A minibinder against an aldehyde-activating protein from Pseudomonadota

Target sequence: MLHGSCLCGGIRYRVHGPLRDVVHCHCSFCRKAHGAAFRTRARLATRDLEFVAGNNLLTWYRSSPDQHRTFCRVCGANLITRFDLQPGEISLALGTLDDDPGVRPRAHLHVASKAPWYEITDGLAQYHAGER

Starting binder, 68 residues: GIKLKKLPGETEEEYQLRVAFLEILLKFLDEKGYTDPKERREAAFHYLEGYENPRFYESVEQHFPENQ

Every structure described here was a computer model of the two proteins together, and every outcome was predicted from such models, not measured.

The site centered on a strand and loop of the target running from Arg62 to Gln67. The binder's first helix lay against this segment and against target Leu85 and Gln86. Its second helix met target Cys27, Ser28 and Phe29, and the loop after that helix reached the positive charges of target Arg41 and Arg43. Each candidate was built on the current lead, the best design up to that point, and compared with it.

1. The first candidate changed leucine 17 to lysine in the binder's first helix, where the leucine rested against target Leu85 and Gln86. It ranked lower, and the starting design remained the current lead. Lys17 found no stable partner, probably because a flexible, charged side chain was a poor substitute for leucine beside a nonpolar target residue.

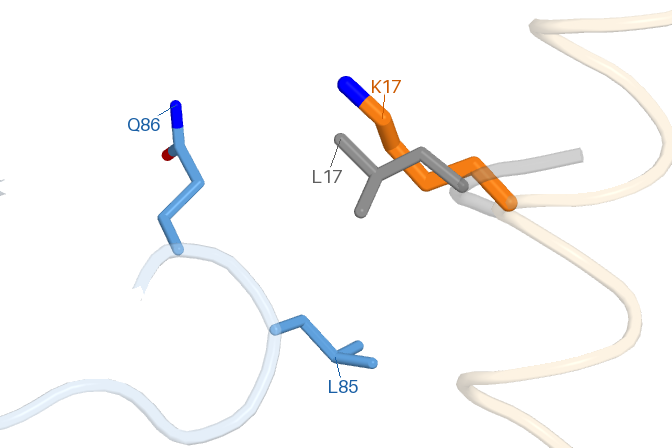
Binder leucine 17 to lysine beside target Leu85 and Gln86, with the old side chain gray, the new one orange and target residues blue. The close-ups each come from a single predicted structure, whose polar contacts are dashed; some don't hold up in repeat predictions, and the text doesn't count them.

2. Two replacements came together: isoleucine 24 to tyrosine and glutamate 52 to aspartate. Ile24, in the first helix, touched target Pro65 and Leu85, while Glu52, in the loop, formed salt bridges with target Arg41 and Arg43 and lay against Leu109 and Gly130. Predicted affinity increased, and this candidate became the current lead. Tyr24 kept the old contacts and extended to target Asp66 and Asp84. Asp52 held both salt bridges and traded target Leu109 for a hydrogen bond to His110, while binder Tyr47 lost touch with target Pro65. The broader ring may have covered more surface and the shorter acid may have fitted more snugly, but neither was tested alone.

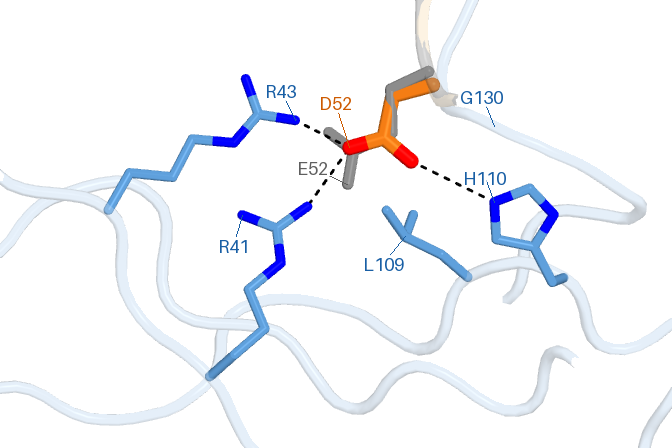
Binder glutamate 52 to aspartate, with target Arg41, Arg43, Leu109, His110 and Gly130.

3. Phenylalanine 21 to isoleucine was paired with histidine 46 to glutamine. Phe21, in the first helix, contacted target Pro65 and Leu85, and His46, in the second, leaned on target Phe29. The pair came out far behind in the prediction and was dropped. Ile21 retained only Leu85, and Gln46 merely grazed Phe29. Binder Tyr24 also lost target Asp84, and binder Asp52 exchanged its bond to target His110 for a backbone hydrogen bond with Glu131. Removing both rings may have loosened the fit, although the cost could not be assigned to either one.

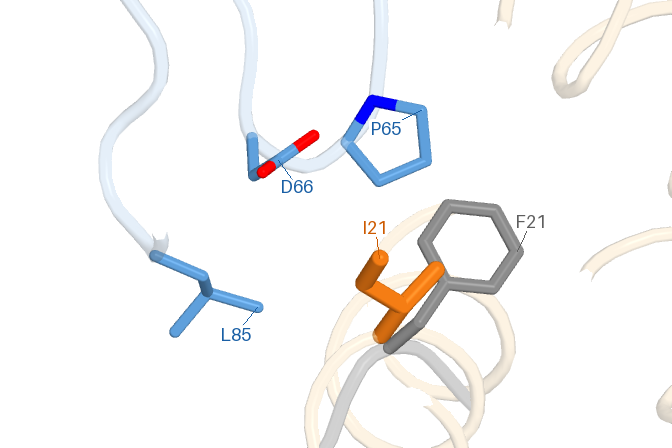
Binder phenylalanine 21 to isoleucine, with target Pro65, Asp66 and Leu85.

4. This candidate combined glutamate 49 to lysine with tyrosine 51 to methionine. Glu49, in the second helix, sat against target Cys27, Ser28 and Phe29 and hydrogen-bonded to Ser28 and Ser113. Tyr51, in the loop, lay along target Ser64 to Gln67 and hydrogen-bonded to the backbone and side chain of Asp66. The predicted effect was strongly negative, so the current lead stood. Lys49 only brushed Cys27 and Ser28, and Met51 was left with Gln67 and a backbone hydrogen bond to target His110. Methionine offered neither a ring nor a hydroxyl, a plausible source of the loss, though the charge reversal could also have contributed.

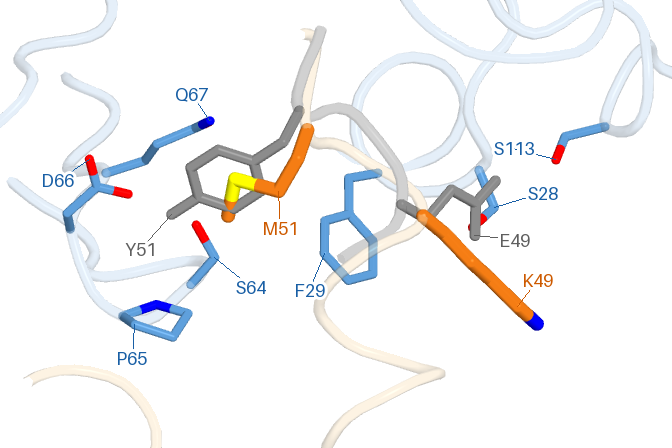
Binder tyrosine 51 to methionine and glutamate 49 to lysine, with target Ser28, Phe29, Ser64 to Gln67 and Ser113.

5. Glycine 50 to serine added a side chain at the end of the second helix, where the glycine had only faint contact with target Cys27, Gln67 and His110. The candidate ranked higher and took over as the current lead. Ser50 nestled against target Phe29, hydrogen-bonded to Ser64 and bonded through its backbone to Gln67. Elsewhere, binder Tyr47 regained target Pro65, binder Phe21 lost it, and the backbone of binder Glu49 bonded to target His110. A small hydroxyl-bearing side chain apparently filled unused space and supplied a polar partner without crowding its neighbors.

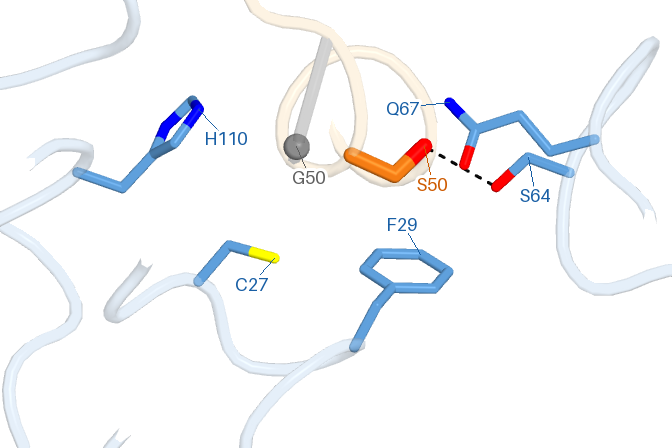
Binder glycine 50 to serine, with target Cys27, Phe29, Ser64, Gln67 and His110.

6. Next came glutamate 49 to tyrosine. The glutamate touched target Cys27 and Ser28 and hydrogen-bonded to Ser28, Ser113 and, through its backbone, His110. Predicted affinity was essentially unchanged, and the replacement was not kept. Tyr49 preserved only the backbone bond, but binder Ala20 met target Leu85, binder Tyr57 met target Ala129, and binder Glu61 formed a salt bridge with target Arg132. Either the glutamate's side-chain bonds were worth little or these new contacts offset their loss.

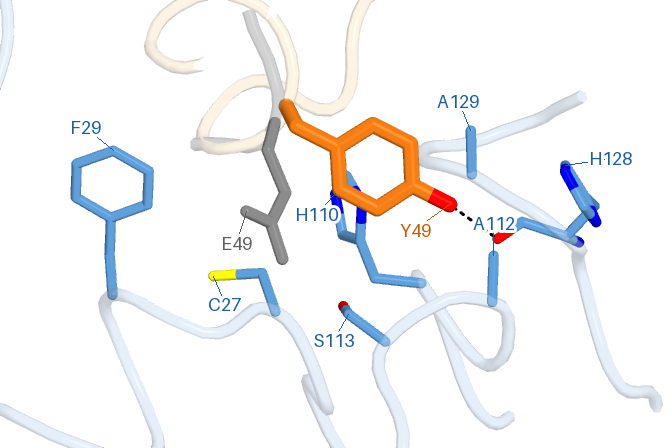
Binder glutamate 49 to tyrosine, with target residues including Cys27, Phe29, His110 and Ser113.

7. In the first helix, glutamate 31 to leucine replaced a residue that formed a salt bridge with target Arg62. The candidate ranked about level with the current lead, which stayed in place. Leu31 hardly reached the arginine. The salt bridge seemed to contribute little, as is common when water competes for exposed charges.

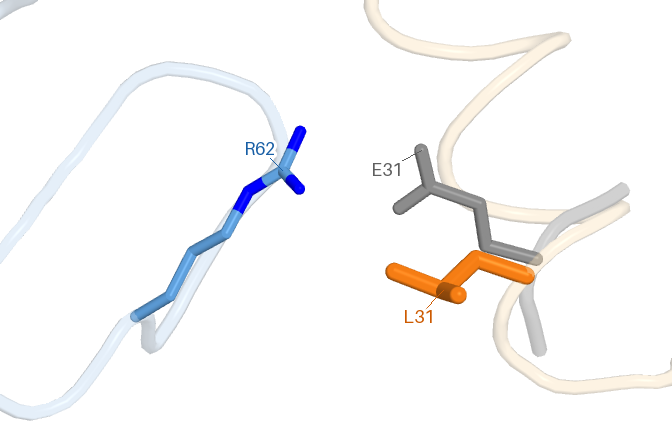
Binder glutamate 31 to leucine, with target Arg62.

8. Tyrosine 51 to glutamine was tried with tyrosine 57 to leucine. Tyr51 covered target Ser64 to Gln67 and bonded to Asp66 and His110, whereas Tyr57, in the third helix, only skimmed target His110, Ala129 and Arg132. Together the replacements were expected to hurt, and neither was carried forward. Gln51 kept just a hydrogen bond to Asp66, and Leu57 had no lasting contact. The loss of the well-seated ring at position 51 was the likelier cause, in keeping with candidate 4, but neither candidate isolated it.

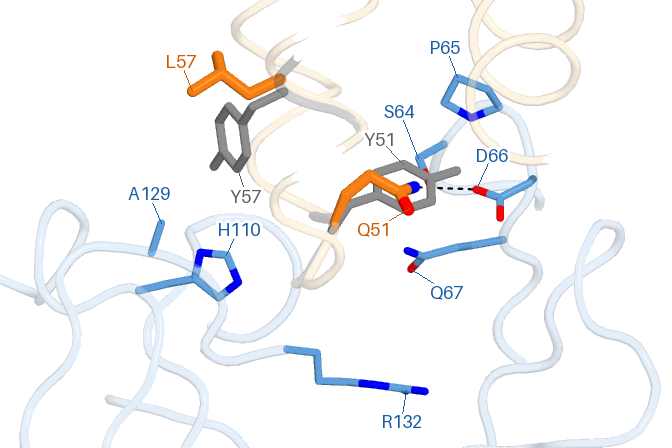
Binder tyrosine 51 to glutamine and tyrosine 57 to leucine, with target Ser64 to Gln67, His110, Ala129 and Arg132.

9. Leucine 25 to tyrosine, in the first helix, accompanied tyrosine 47 to glutamine, in the second. Both original residues touched target Pro65, and Tyr47 also met Phe29 and Ser64. This candidate ranked far lower and was set aside. The binder could not be placed on the target with confidence, so no new contacts could be read. Added bulk at position 25 or the missing ring at 47 might have disturbed the fit around Pro65.

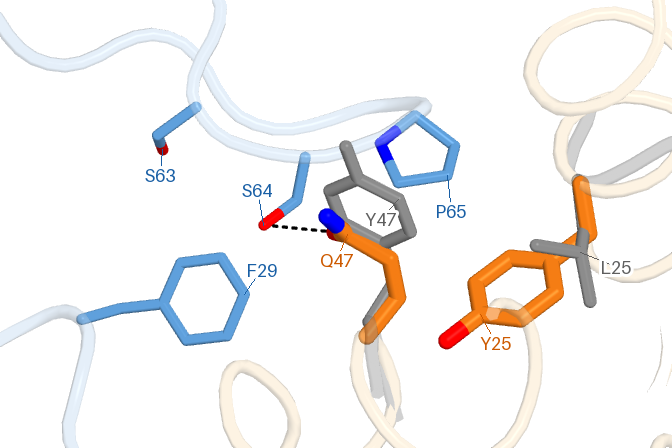
Binder tyrosine 47 to glutamine and leucine 25 to tyrosine, with target Phe29, Ser63, Ser64 and Pro65.

10. The replacements here were leucine 17 to valine and serine 50 to glutamate. In the current lead, Leu17 touched target Gln86, and Ser50 engaged target Phe29, Ser64 and Gln67. Predicted affinity decreased sharply, and both were discarded. Val17 fell out of steady contact, yet Glu50 kept the serine's partners and added a hydrogen bond to target Ser63 and a salt bridge with Arg69. Binder Tyr51 gained a bond to target Ser64, while binder Tyr47 lost target Pro65 and binder Glu49 lost target His110. The contacts alone did not explain so large a drop. Burying a larger, charged side chain may have cost more than its bonds returned, and the valine may have added to the loss.

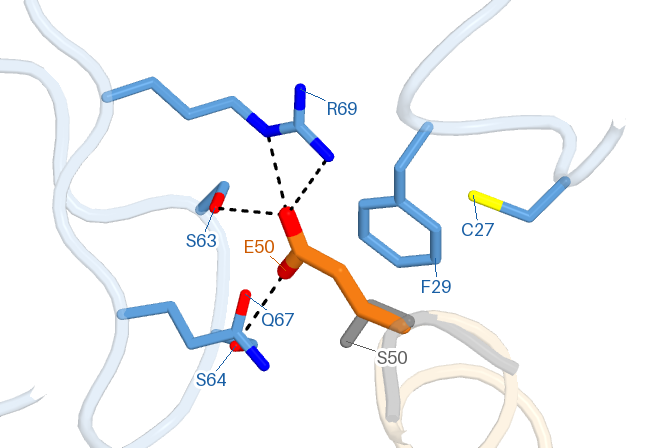
Binder serine 50 to glutamate, with target Cys27, Phe29, Ser63, Ser64, Gln67 and Arg69.

11. Tyrosine 47 to arginine altered only the residue whose ring lay against target Phe29, Ser64 and Pro65. The prediction put it far behind the current lead, so the tyrosine stayed. Arg47 still reached Phe29 and Pro65 and hydrogen-bonded to the backbone of target Ser63. Binder Leu17 regained target Leu85, and binder Glu49 no longer rested on target Ser28. A flexible, charged chain probably could not stand in for a flat ring between the target's phenylalanine and proline.

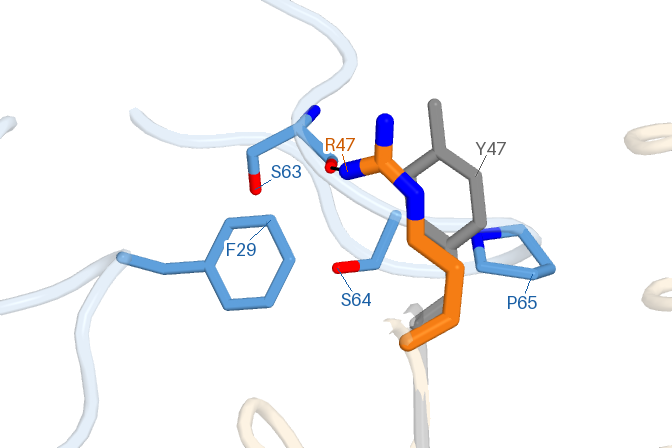
Binder tyrosine 47 to arginine, with target Phe29, Ser63, Ser64 and Pro65.

12. Glutamate 66 to lysine reversed a charge near the binder's C-terminus, in a loop position with no consistent target contact. The predicted effect was neutral, and the current lead was retained. Lys66 found no partner either, and presumably lay too far from the target for its charge to matter.

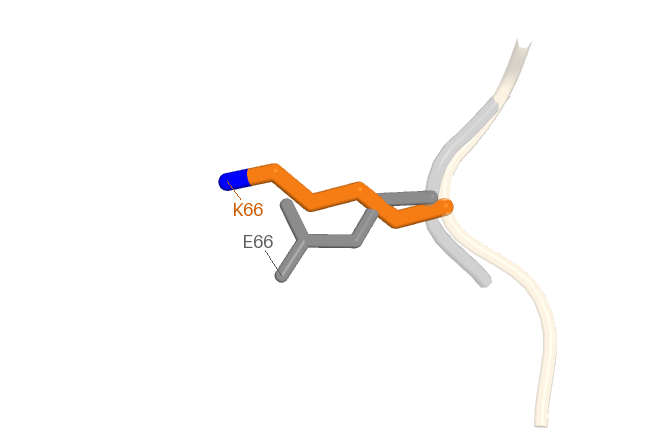
Binder glutamate 66 to lysine, with no target residue near enough to be drawn.

13. In the third helix, proline 54 to arginine changed a residue that lightly touched target Glu131 and Arg132. The ranking scarcely moved, and the proline was kept. Arg54 lay along target Gly130 to Arg132, and its backbone hydrogen-bonded to that of Arg132. Binder Ala20 also picked up target Leu85. These additions brought no predicted gain, perhaps because the end of the target chain was mobile and costly to hold still.

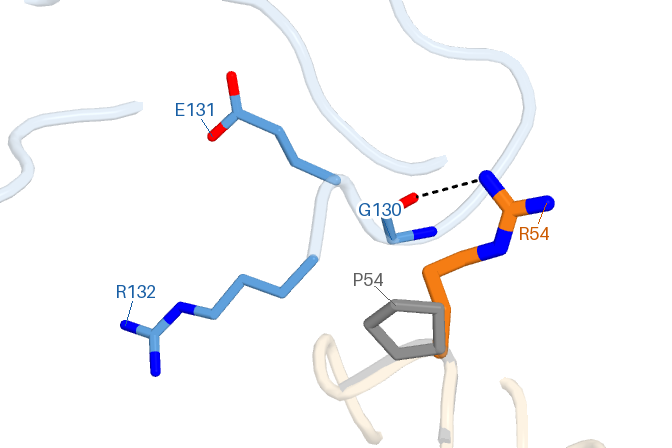
Binder proline 54 to arginine, with target Gly130, Glu131 and Arg132.

14. Leucine 17 to phenylalanine was combined with tyrosine 47 to arginine. The leucine contacted target Gln86, and the tyrosine contacted target Phe29, Ser64 and Pro65. The combination was expected to hurt badly and was not adopted. No reliable arrangement of the complex emerged. Since Arg47 alone had caused a large predicted loss, it could have accounted for this one, leaving the effect of Phe17 unknown.

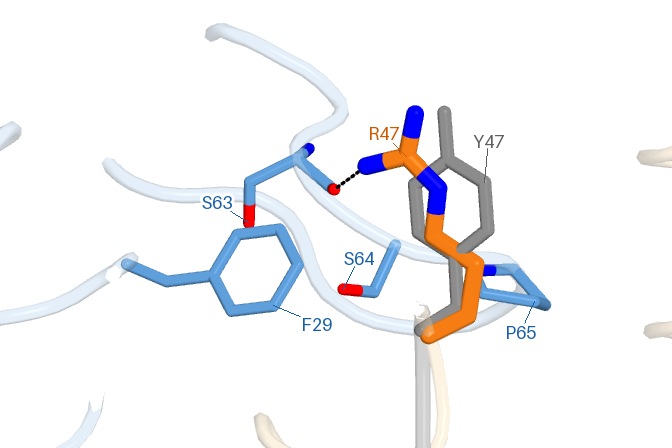
Binder tyrosine 47 to arginine, shown beside target Phe29 and Ser63 to Pro65.

15. Histidine 46 to arginine replaced a second-helix residue that leaned on target Phe29. The candidate came out roughly even in the prediction, leaving the current lead as it was. Arg46 made only glancing contact with Phe29, so the histidine's contact appeared dispensable. That pointed toward position 21 as the larger problem in candidate 3, although glutamine and arginine need not have behaved alike.

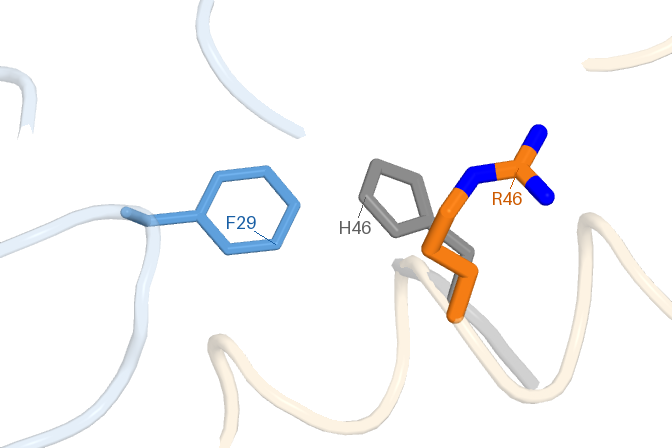
Binder histidine 46 to arginine, with target Phe29.

16. Tyrosine 47 to histidine put a different ring at the position facing target Phe29, Ser64 and Pro65. Predicted affinity decreased, and the replacement was rejected. His47 kept contact with Phe29 and Pro65 and hydrogen-bonded to Ser64 and the backbone of target Ser63, while binder Ser50 gained a bond to target Gln67. The loss was milder than with arginine, suggesting that a smaller, more polar ring preserved part of the tyrosine's fit, but that hydrogen bonds could not make up the rest.

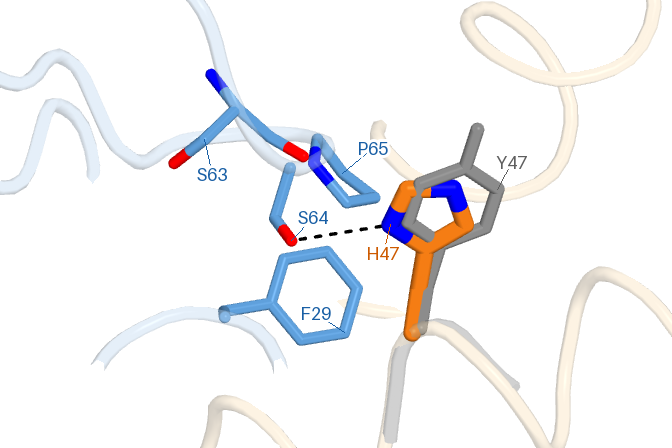
Binder tyrosine 47 to histidine, with target Phe29, Ser63, Ser64 and Pro65.

The best design overall was candidate 5, which carried isoleucine 24 to tyrosine, glycine 50 to serine and glutamate 52 to aspartate. It ranked far higher than the starting design, and its interface was predicted with confidence.

Final sequence: GIKLKKLPGETEEEYQLRVAFLEYLLKFLDEKGYTDPKERREAAFHYLESYDNPRFYESVEQHFPENQ

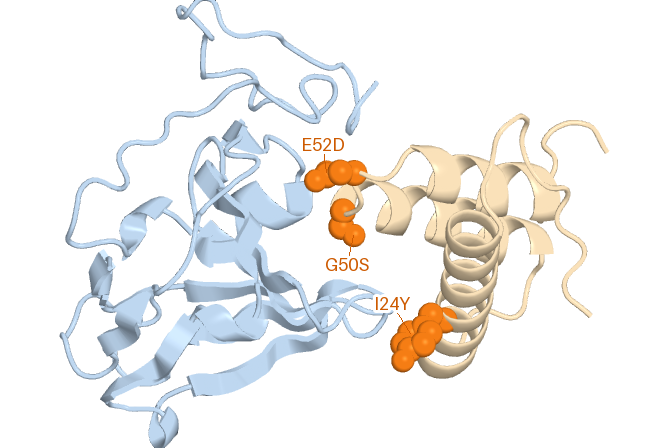
The whole final complex, with the target pale blue, the binder pale orange and the side chains that differ from the start as orange spheres.

The predictions favored a binder that surrounded target Pro65 and nearby Leu85 with aromatic and nonpolar side chains, here Phe21, Tyr24, Leu25, Phe28, Tyr47 and Tyr51. The evidence was clearest at binder position 47, where tyrosine outranked both histidine and arginine. Support for Phe21, Tyr24, Leu25 and Tyr51 came only from paired replacements, and Phe28 was never varied. Around this core, the predictions favored leucine over lysine at binder position 17, a small hydrogen-bonding serine at 50 and, together with Tyr24, a short acid at 52 facing target Arg41 and Arg43. Binder positions 31, 46, 49, 54 and 66 each tolerated a single replacement without gain. The changes to avoid, on these predictions, were a charged or smaller polar residue at 47 and, less certainly, a long acid at 50 or the loss of a ring at 21 or 51. Extra polar contacts did not rescue the candidates that gave up tyrosine at 47 or serine at 50.